Target, isoform 3 of thiosulfate:glutathione sulfurtransferase from Eutheria: MAGAPTVSLPELRSLLASGRARLFDVRSREEAAAGTIPGALNIPVSELESALQMEPAAFQALYSAEKPKLEDEHLVFFCQMGKRGLQATQLARSLGYTGYGEVWLLAGR

Starting nanobody (VHH), numbered sequentially along the chain: QVQLQESGGGLVQAGGSLRLSCTYSGQTSSVEVVGWFRQAPGKERETVATIWIVLDQTQYADAVKGRFTISRDNAKDTVYLEMNSLKPEDTAVYYCASGSFDEWLGRERNWGQGTQVTVSS

Modelled complex:
């Protein structure tokens, strides 16, 4: 597949307004601490596999947020350059997340 | 290049209100995020409020929630910070900063020169 599906900023605005998207910042903790998109949950791509495989209660304890369900409609992953967001989308799909595995690529293009 | 100009600072009594303005010019189509920051003497600059223009989302520091409002004038390339119920600890130089989405996430910001806010007890 040439690339993951992408979500534009206007599409993300609409999805967030309707409560239909879960937004994940897959950059490092240091990057996210300097600022992230409102409502985004930071899970560095290096730990995303473990995060998505842990029990929901453990996920809640570690990230202070509900673990995404396999049937959630829109999981949107982003980073600055796009590579980590693509990796995260592919990982989530490999773990059985069958909602639209949308990747929002923020690389400066 | 984007240039930013703050205005509206001044001296106000505790409990009072001020409205700061940040007008941006130049390559304004690249402005996707605007934030207000403040720096008190001897302290690090801290984020006060952020508006994500395309996403139409705002964020506030805990210390100002319920008292400050960030907003945008769609027609004027201007972002406001309405500050109500001011306290002496709000005394600082207030800066606005802007960026594209990518610049903001990479901590690259276009800074204004700042405007002094002094809240007397």
């Amino acid at each position: 597949m040439a690339g993951a599906p992408t979500v534009s900023l206007p599409e993300l605005r609409s999805l967030l307004a309707s409560g239909r998207a879960r937004l994940f910042d897959v950059r490092s903790r240091e990057e996210a601490a300097a600022g992230t998109i409102p409502g985004a949950l930071n899970i560095p791509v290096s730990e995303l596999e473990s995060a998505l495989q842990m029990e929901p209660a453990a996920f809640q304890a570690l990230y202070s947020a509900e673990k995404p369900k396999l049937e959630d409609e829109h999981l949107v992953f982003f980073c600055q350059m796009g590579k980590r967001g693509l990796q995260a989308t592919q990982l989530a799909r490999s773990l059985g997340y069958t909602g639209y595995g949308e990747v929002w690529l923020l690389a400066g293009r | 290049q984007v240039q930013l100009q703050e205005s509206g600072g001044g001296l106000v009594q505790a409990g009072g209100s001020l409205r700061l303005s940040c007008t941006y010019s130049g390559q304004t189509s690249s402005v996707e995020v605007v934030g207000w920051f403040r720096q008190a003497p001897g302290k690090e600059r801290e984020t006060v409020a952020t508006i994500w223009i395309v996403l139409d989302q705002t964020q506030y520091a805990d210390a100002v929630k319920g008292r400050f409002t960030i907003s945008r004038d769609n027609a004027k390339d201007t972002v406001y910070l309405e500050m109500n119920s001011l306290k002496p600890e709000d005394t600082a130089v207030y800066y606005c900063a802007s960026g594209s989405f990518d610049e903001w996430l990479g901590r690259e910001r276009n800074w204004g020169q700042g405007t002094q806010v002094t809240v007397s007890s």

All structures and binding outcomes were computed by a structure prediction model that rated each variant's interface, and none was measured.

## Design 1: R107K

R107, in the binder's CDR3, rested against target A34. Replacing it with lysine left predicted binding about the same, and the starting nanobody remained the parent. K107 kept the A34 contact, while binder D102 lost one with target A107. Either long, positive side chain seemed able to cover the small alanine.

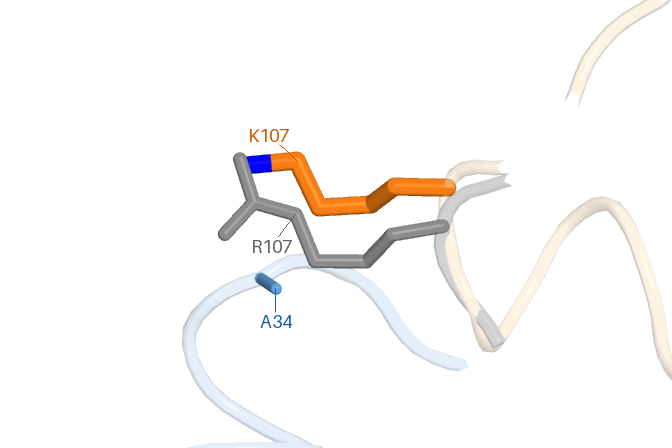
R107K beside target A34, with the old side chain in gray, the new one in orange and the target in blue. The close-ups each come from a single predicted structure, whose polar contacts are dashed; only those that persist from model to model count as bonds in the text.

## Design 2: L105E

Binder L105, also in CDR3, lay against target F78 and L106 and hydrogen-bonded through its backbone to target R27. The glutamate variant was a poorer predicted binder and was dropped. The model could not place it reliably, probably because a charged carboxylate suited this hydrophobic patch badly.

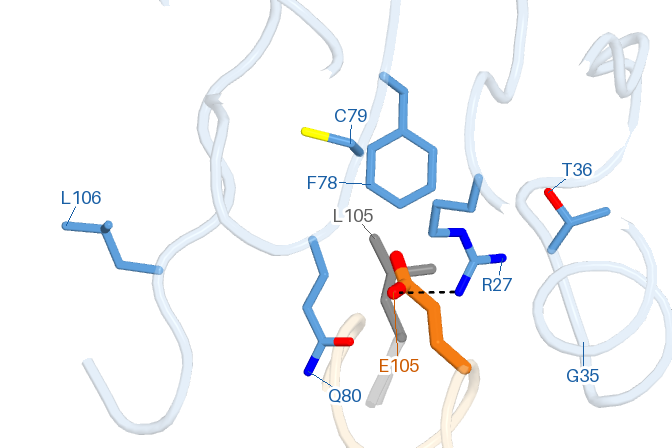
L105E with target R27, F78, Q80 and L106.

## Design 3: E108R

E108 in the binder's CDR3 had no consistent contact with the target. With arginine there, the nanobody was more likely to bind, by the model, and became the parent. R108 only grazed target Q80; elsewhere, binder F101 gained a contact with target L105 and binder D102 lost target A107. The charge reversal may have influenced how the loop sat, but these contacts did not clearly explain the gain.

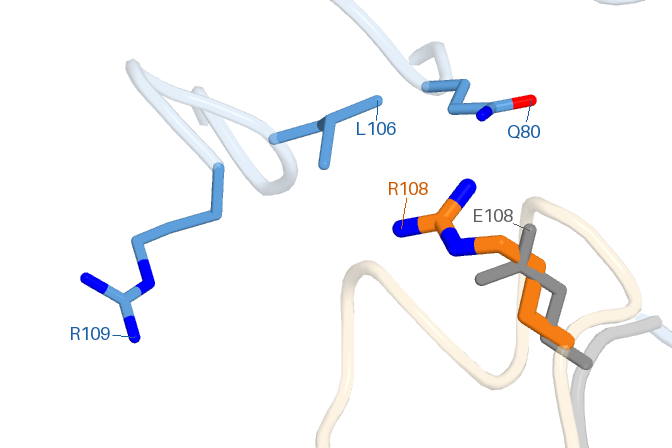
E108R with target Q80, L106 and R109.

## Design 4: F101N+D102E+L105F

In the parent's CDR3, F101 contacted target L9 and L105, and D102 met target L106. Binder L105 sat against target R27, F78 and L105, with its backbone bonded to R27. Changing all three was expected to reduce affinity sharply, so the parent stayed. No dependable binding arrangement emerged. Losing the aromatic ring at 101 or crowding the leucine's site could have been responsible, although the mutations were not separated.

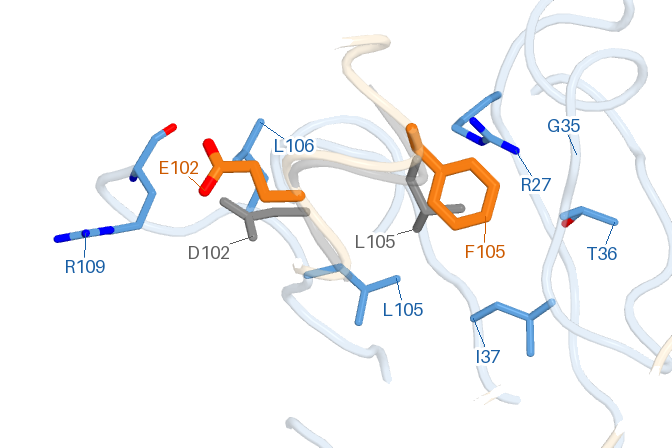
L105F and D102E, overlaid on the parent's pose, with target R27, I37, L105 and L106.

## Design 5: G106R

G106 in the binder's CDR3 made only glancing contact with target Q80. The arginine variant was less likely to bind, by the model, and was set aside. Its position on the target was uncertain, leaving no contacts to interpret. Arginine's bulky guanidinium group may have been hard to accommodate in this parent's loop.

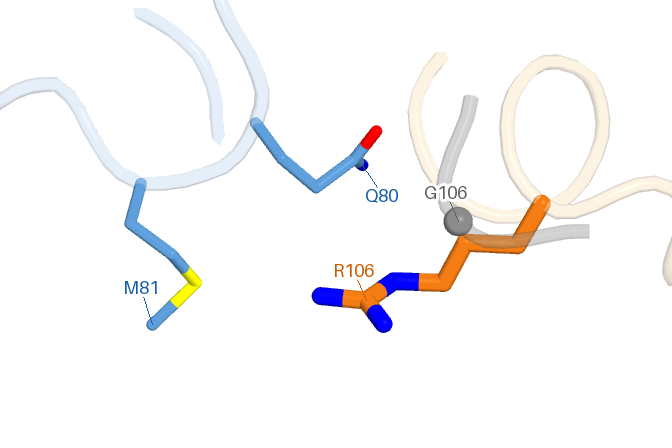
G106R with target Q80 and M81.

## Design 6: E32D

E32, in the binder's CDR1, had no stable partner on the target. Shortening it to aspartate gave a far better predicted binder, which became the parent and carried E108R forward as well.

D32 lay against target R13 and formed a salt bridge with it, and the nanobody shifted. Binder V54, in CDR2, now met target helix residues R13, L16 and A17. Binder L55, Q59 and F101 lost their respective contacts with target L12, P38 and L105. The charge was unchanged, so the likely advantage was geometric: a carboxylate held closer to the backbone could pair with R13 while V54 settled onto the helix.

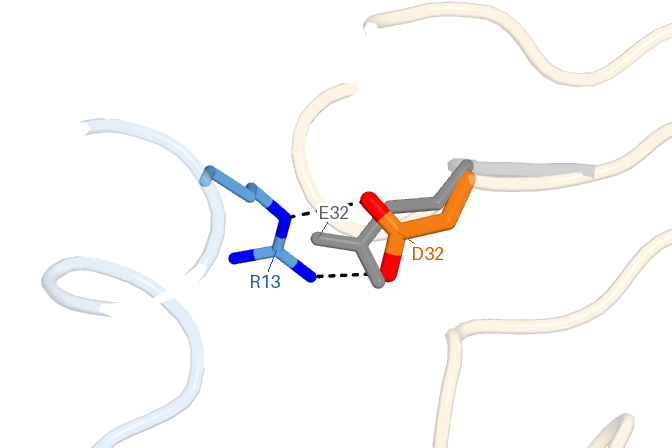
E32D with target R13, the old binder overlaid on the new pose.

## Design 7: D32E+D102G+R107G

Binder D32 held the salt bridge to target R13, while binder D102 contacted target G108 and binder R107 brushed target A34. The triple mutation was expected to reduce affinity and was not kept. E32 had no consistent contact, G102 skimmed target Q80, L105 and L106, and G107 stayed marginally in touch with A34.

The nanobody moved, taking V54 from target R13, L16 and A17 back to L9, and bringing binder L55 onto target L12 and I37. This largely undid the previous rearrangement and pointed to the lost salt bridge, though the glycines may also have contributed.

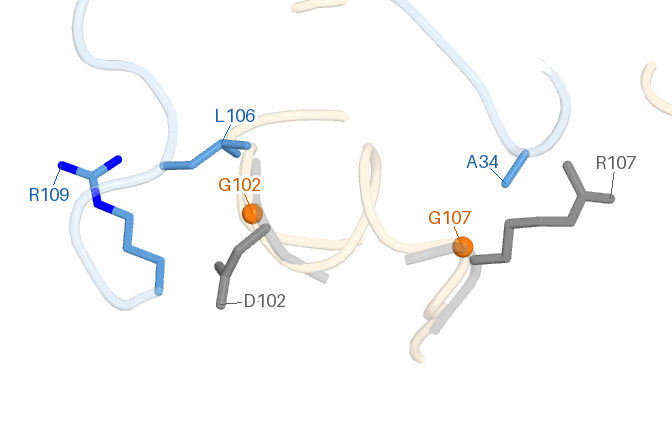
D102G and R107G with target A34, L106 and R109, the old binder overlaid on the new pose.

## Design 8: S30P

S30 in the binder's CDR1 lightly touched target R13. Proline made no appreciable difference to predicted affinity, and the parent was retained. P30 sat more fully against R13, but extra nonpolar contact apparently added little at an arginine already paired with binder D32.

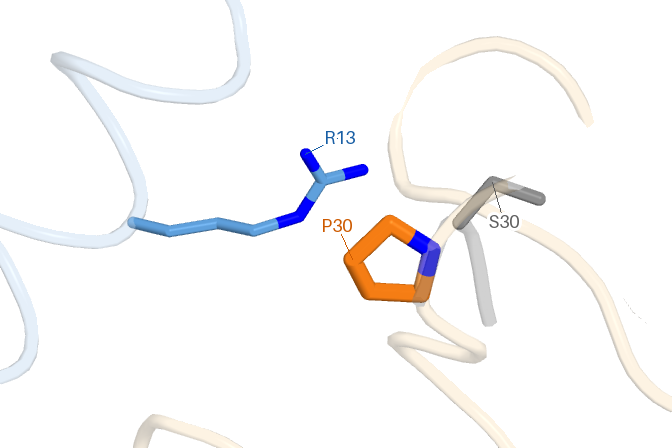
S30P beside target R13.

## Design 9: D32S

This mutation put a small, neutral serine in place of binder D32, the salt-bridge partner of target R13. The result was a poorer predicted binder, so aspartate stayed. S32 only grazed target L9 and R109. As the nanobody shifted, V54 again left target R13, L16 and A17 for L9, binder L55 regained target L12, and binder Q59 hydrogen-bonded to the backbone of target T36. A short side chain alone thus seemed insufficient without the negative charge.

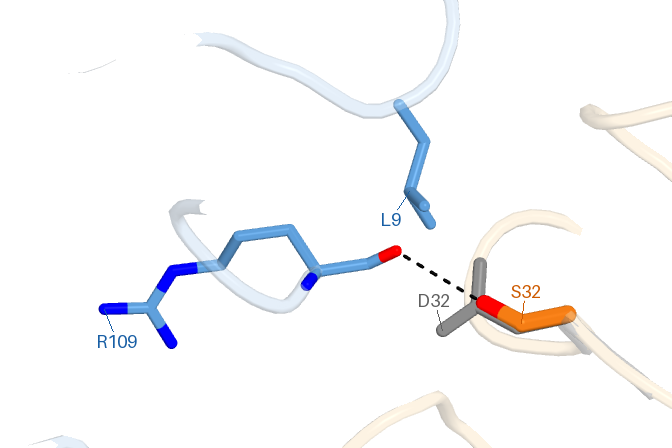
D32S with target L9 and R109, the old binder overlaid on the new pose.

## Design 10: D32Y+L105E+R107K

In the parent, D32 paired with target R13, and R107 just reached target A34. Binder L105 nestled against target T36, I37 and F78, with a backbone hydrogen bond to target R27. By the model, the variant was far less likely to bind, and it was discarded. It could not be positioned with confidence. Removing the salt bridge while putting a charge into the hydrophobic patch plausibly disrupted two anchors at once.

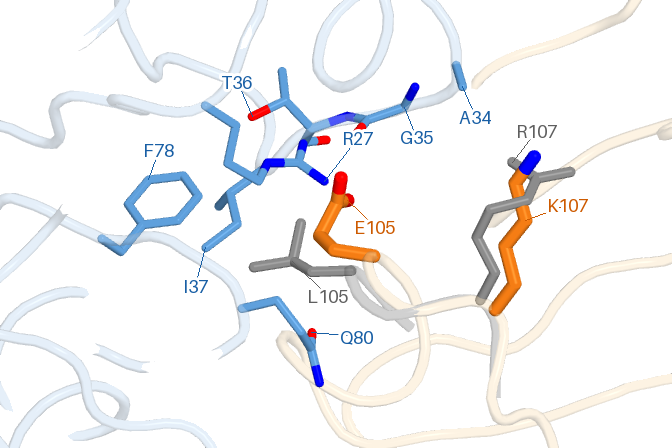
L105E and R107K, overlaid on the parent's pose, with target R27, A34, I37 and F78.

## Design 11: S100G

S100, in the binder's CDR3, had faint contacts with target L9 and R13. Predicted binding held steady when its side chain was removed, and the parent stayed. G100 made no lasting contact, while binder D102 gained one with target L9. The serine hydroxyl seemed to contribute little.

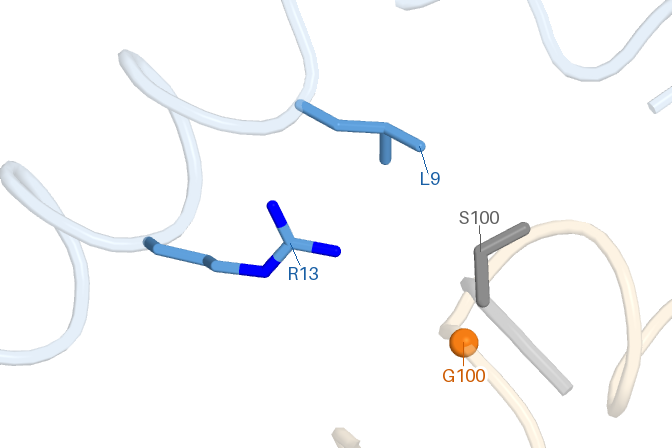
S100G with target L9 and R13.

## Design 12: Q59S+S100N+L105N

Binder Q59, in CDR2, brushed target P38, and binder S100 brushed target L9 and R13. Binder L105 was more engaged, contacting target T36, I37 and F78 and bonding through its backbone to R27. Together the mutations were expected to reduce affinity greatly, and none was carried forward. The model found no reliable placement. L105N was the likeliest cause, since asparagine offers a polar amide in place of leucine's hydrocarbon branch, but it was not tested alone.

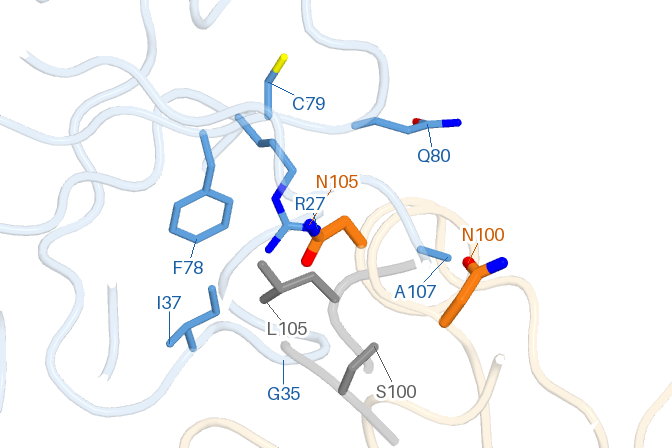
L105N and S100N with target R27, I37, F78 and Q80.

## Design 13: R107F

Binder R107 was in marginal contact with target A34. The phenylalanine variant was about as likely to bind as the parent, by the model, and was not adopted. F107 made fuller contact with A34, suggesting that covering more of this alanine brought little benefit.

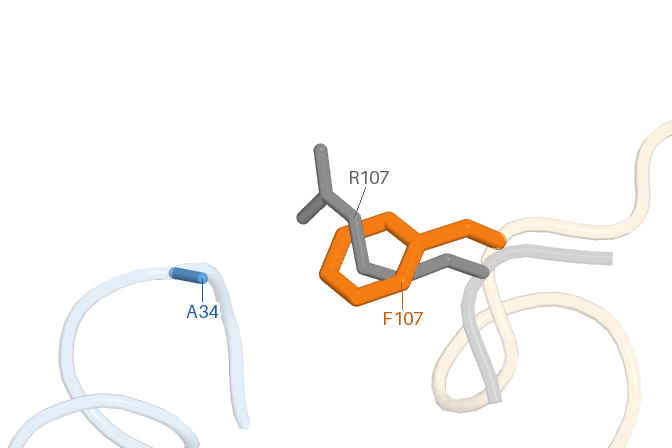
R107F beside target A34.

## Design 14: S30A

Binder S30 sat just within reach of target R13. Alanine gave a comparable predicted binder, leaving the parent in place. A30 touched R13 just as lightly. Taken with the proline result, this implied that position 30 did not need a hydroxyl.

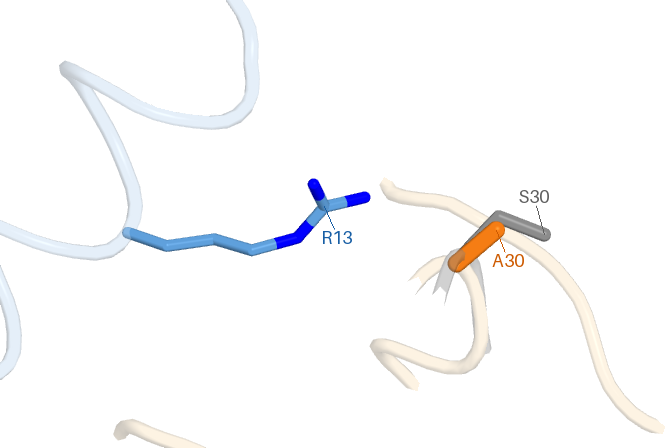
S30A beside target R13.

## Design 15: L55Q+S100D+G106K

L55 in the binder's CDR2 rested on target L16 and P38. In CDR3, S100 grazed target L9 and R13, and the G106 backbone hydrogen-bonded to target Q80. The combination was expected to enhance affinity, and all three mutations entered the parent.

Q55 kept only light contact with target L16, I37 and P38, while D100 settled against target L9. K106 lay along target Q80 and hydrogen-bonded to the backbone of target L105, and the backbone of binder L105 gained a bond to Q80. Closer CDR3 contact may have outweighed the looser fit at 55, but no single mutation could be credited. Unlike the earlier arginine, lysine was accommodated at 106, perhaps because of its slimmer tip or the changed surroundings.

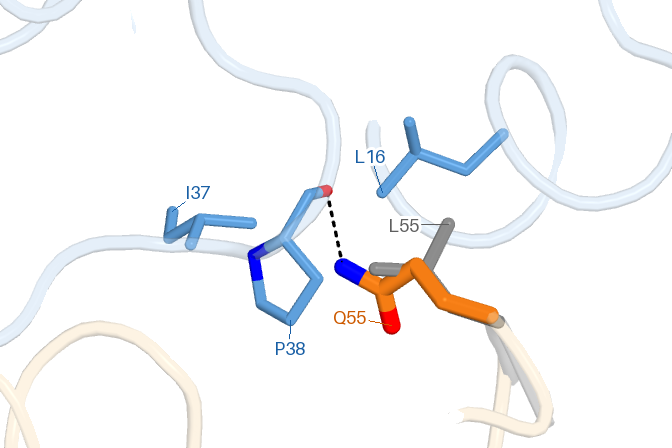
L55Q with target L16, I37 and P38.

## Design 16: D32E

Binder D32 still formed its salt bridge with target R13 in the new parent. Lengthening it by one methylene produced a much poorer predicted binder, which was rejected. The model no longer settled on a trustworthy arrangement. This single mutation reinforced the inference that length mattered as well as charge. Earlier designs had docked with E32, so this parent may have depended more heavily on the aspartate.

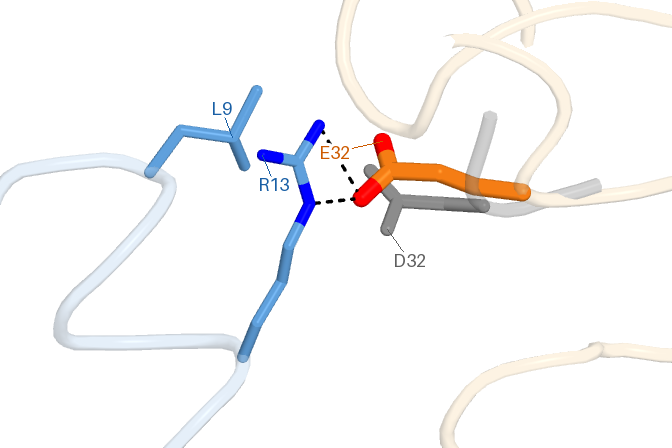
D32E with target L9 and R13.

## Design 17: R107F

Binder R107 again only skimmed target A34. In this parent, phenylalanine made the nanobody less likely to bind, by the model, and arginine was retained. F107 pressed against A34 as before, but binder L105 lost its contact with target T36. The ring may have disturbed a loop that now included K106, which would explain why a previously neutral mutation carried a cost.

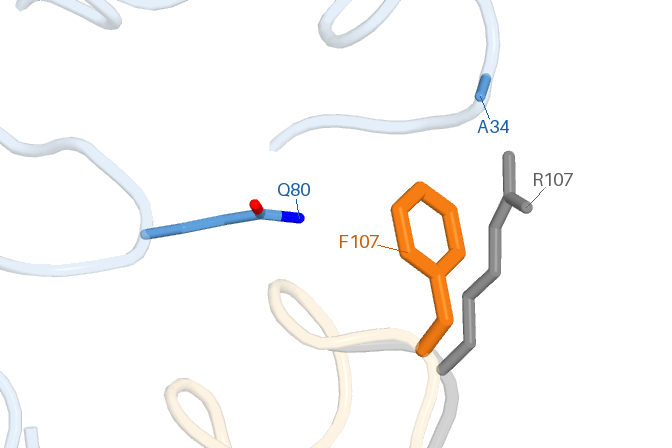
R107F with target A34 and Q80.

## Design 18: Q57D+G99A+D102E

Binder Q57, in CDR2, lay against target P38, while G99 in CDR3 had no regular target contact. Binder D102 contacted target L105 and L106 and hydrogen-bonded to the L106 backbone. Expected affinity was essentially unchanged by the three mutations, so the parent stood.

D57 kept the P38 contact, and A99 remained unengaged. E102 reached target L9, W104 and L106, hydrogen-bonding to W104 and the backbone of target A107. Binder L105 gained target L106, and binder K106 bonded to the A107 backbone but no longer lay along target Q80. The loop appeared to have exchanged one set of interactions for another of similar value.

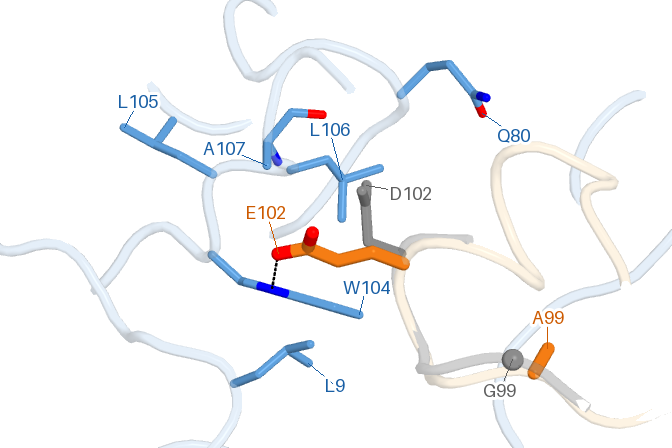
D102E and G99A with target L9, W104, L106 and A107.

## What the predictions favored

The best overall was design 15, carrying E32D+L55Q+S100D+G106K+E108R: QVQLQESGGGLVQAGGSLRLSCTYSGQTSSVDVVGWFRQAPGKERETVATIWIVQDQTQYADAVKGRFTISRDNAKDTVYLEMNSLKPEDTAVYYCASGDFDEWLKRRRNWGQGTQVTVSS

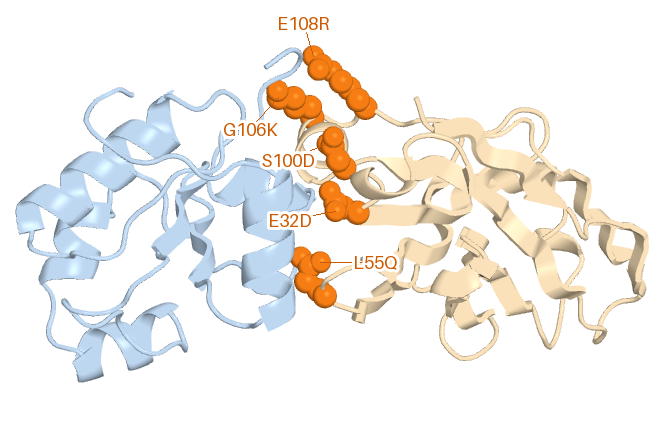
The whole final complex, with the target in pale blue, the binder in pale orange and side chains that differ from the start as orange spheres.

This was a far better predicted binder than the starting nanobody, with a moderately confident modelled interface. The clearest preference was for aspartate at binder position 32, paired with target R13 and accompanied by binder V54 on target R13, L16 and A17.

The predictions also favored retaining the binder's hydrophobic core of contacts: L105 against target T36, I37, F78 and L105, and probably F101 against target L9, L12, L16 and I37. Binder W52 covered target I37 and P38, with binder Q57 also on P38, although neither W52 nor V54 was varied. Around this core, binder D100 met target L9, and binder D102 and K106 hydrogen-bonded to the target backbone at L106 and L105, respectively. Arginine was preferred to glutamate at binder position 108 for unclear reasons, while Q55, D100 and K106 were supported only as a set.

Added contact at binder positions 30 and 107 brought no predicted gain. The predictions argued against lengthening or neutralizing D32, putting a charged or polar side chain at binder position 105, and assuming that a substitution at 106 or 107 would behave alike in different parents.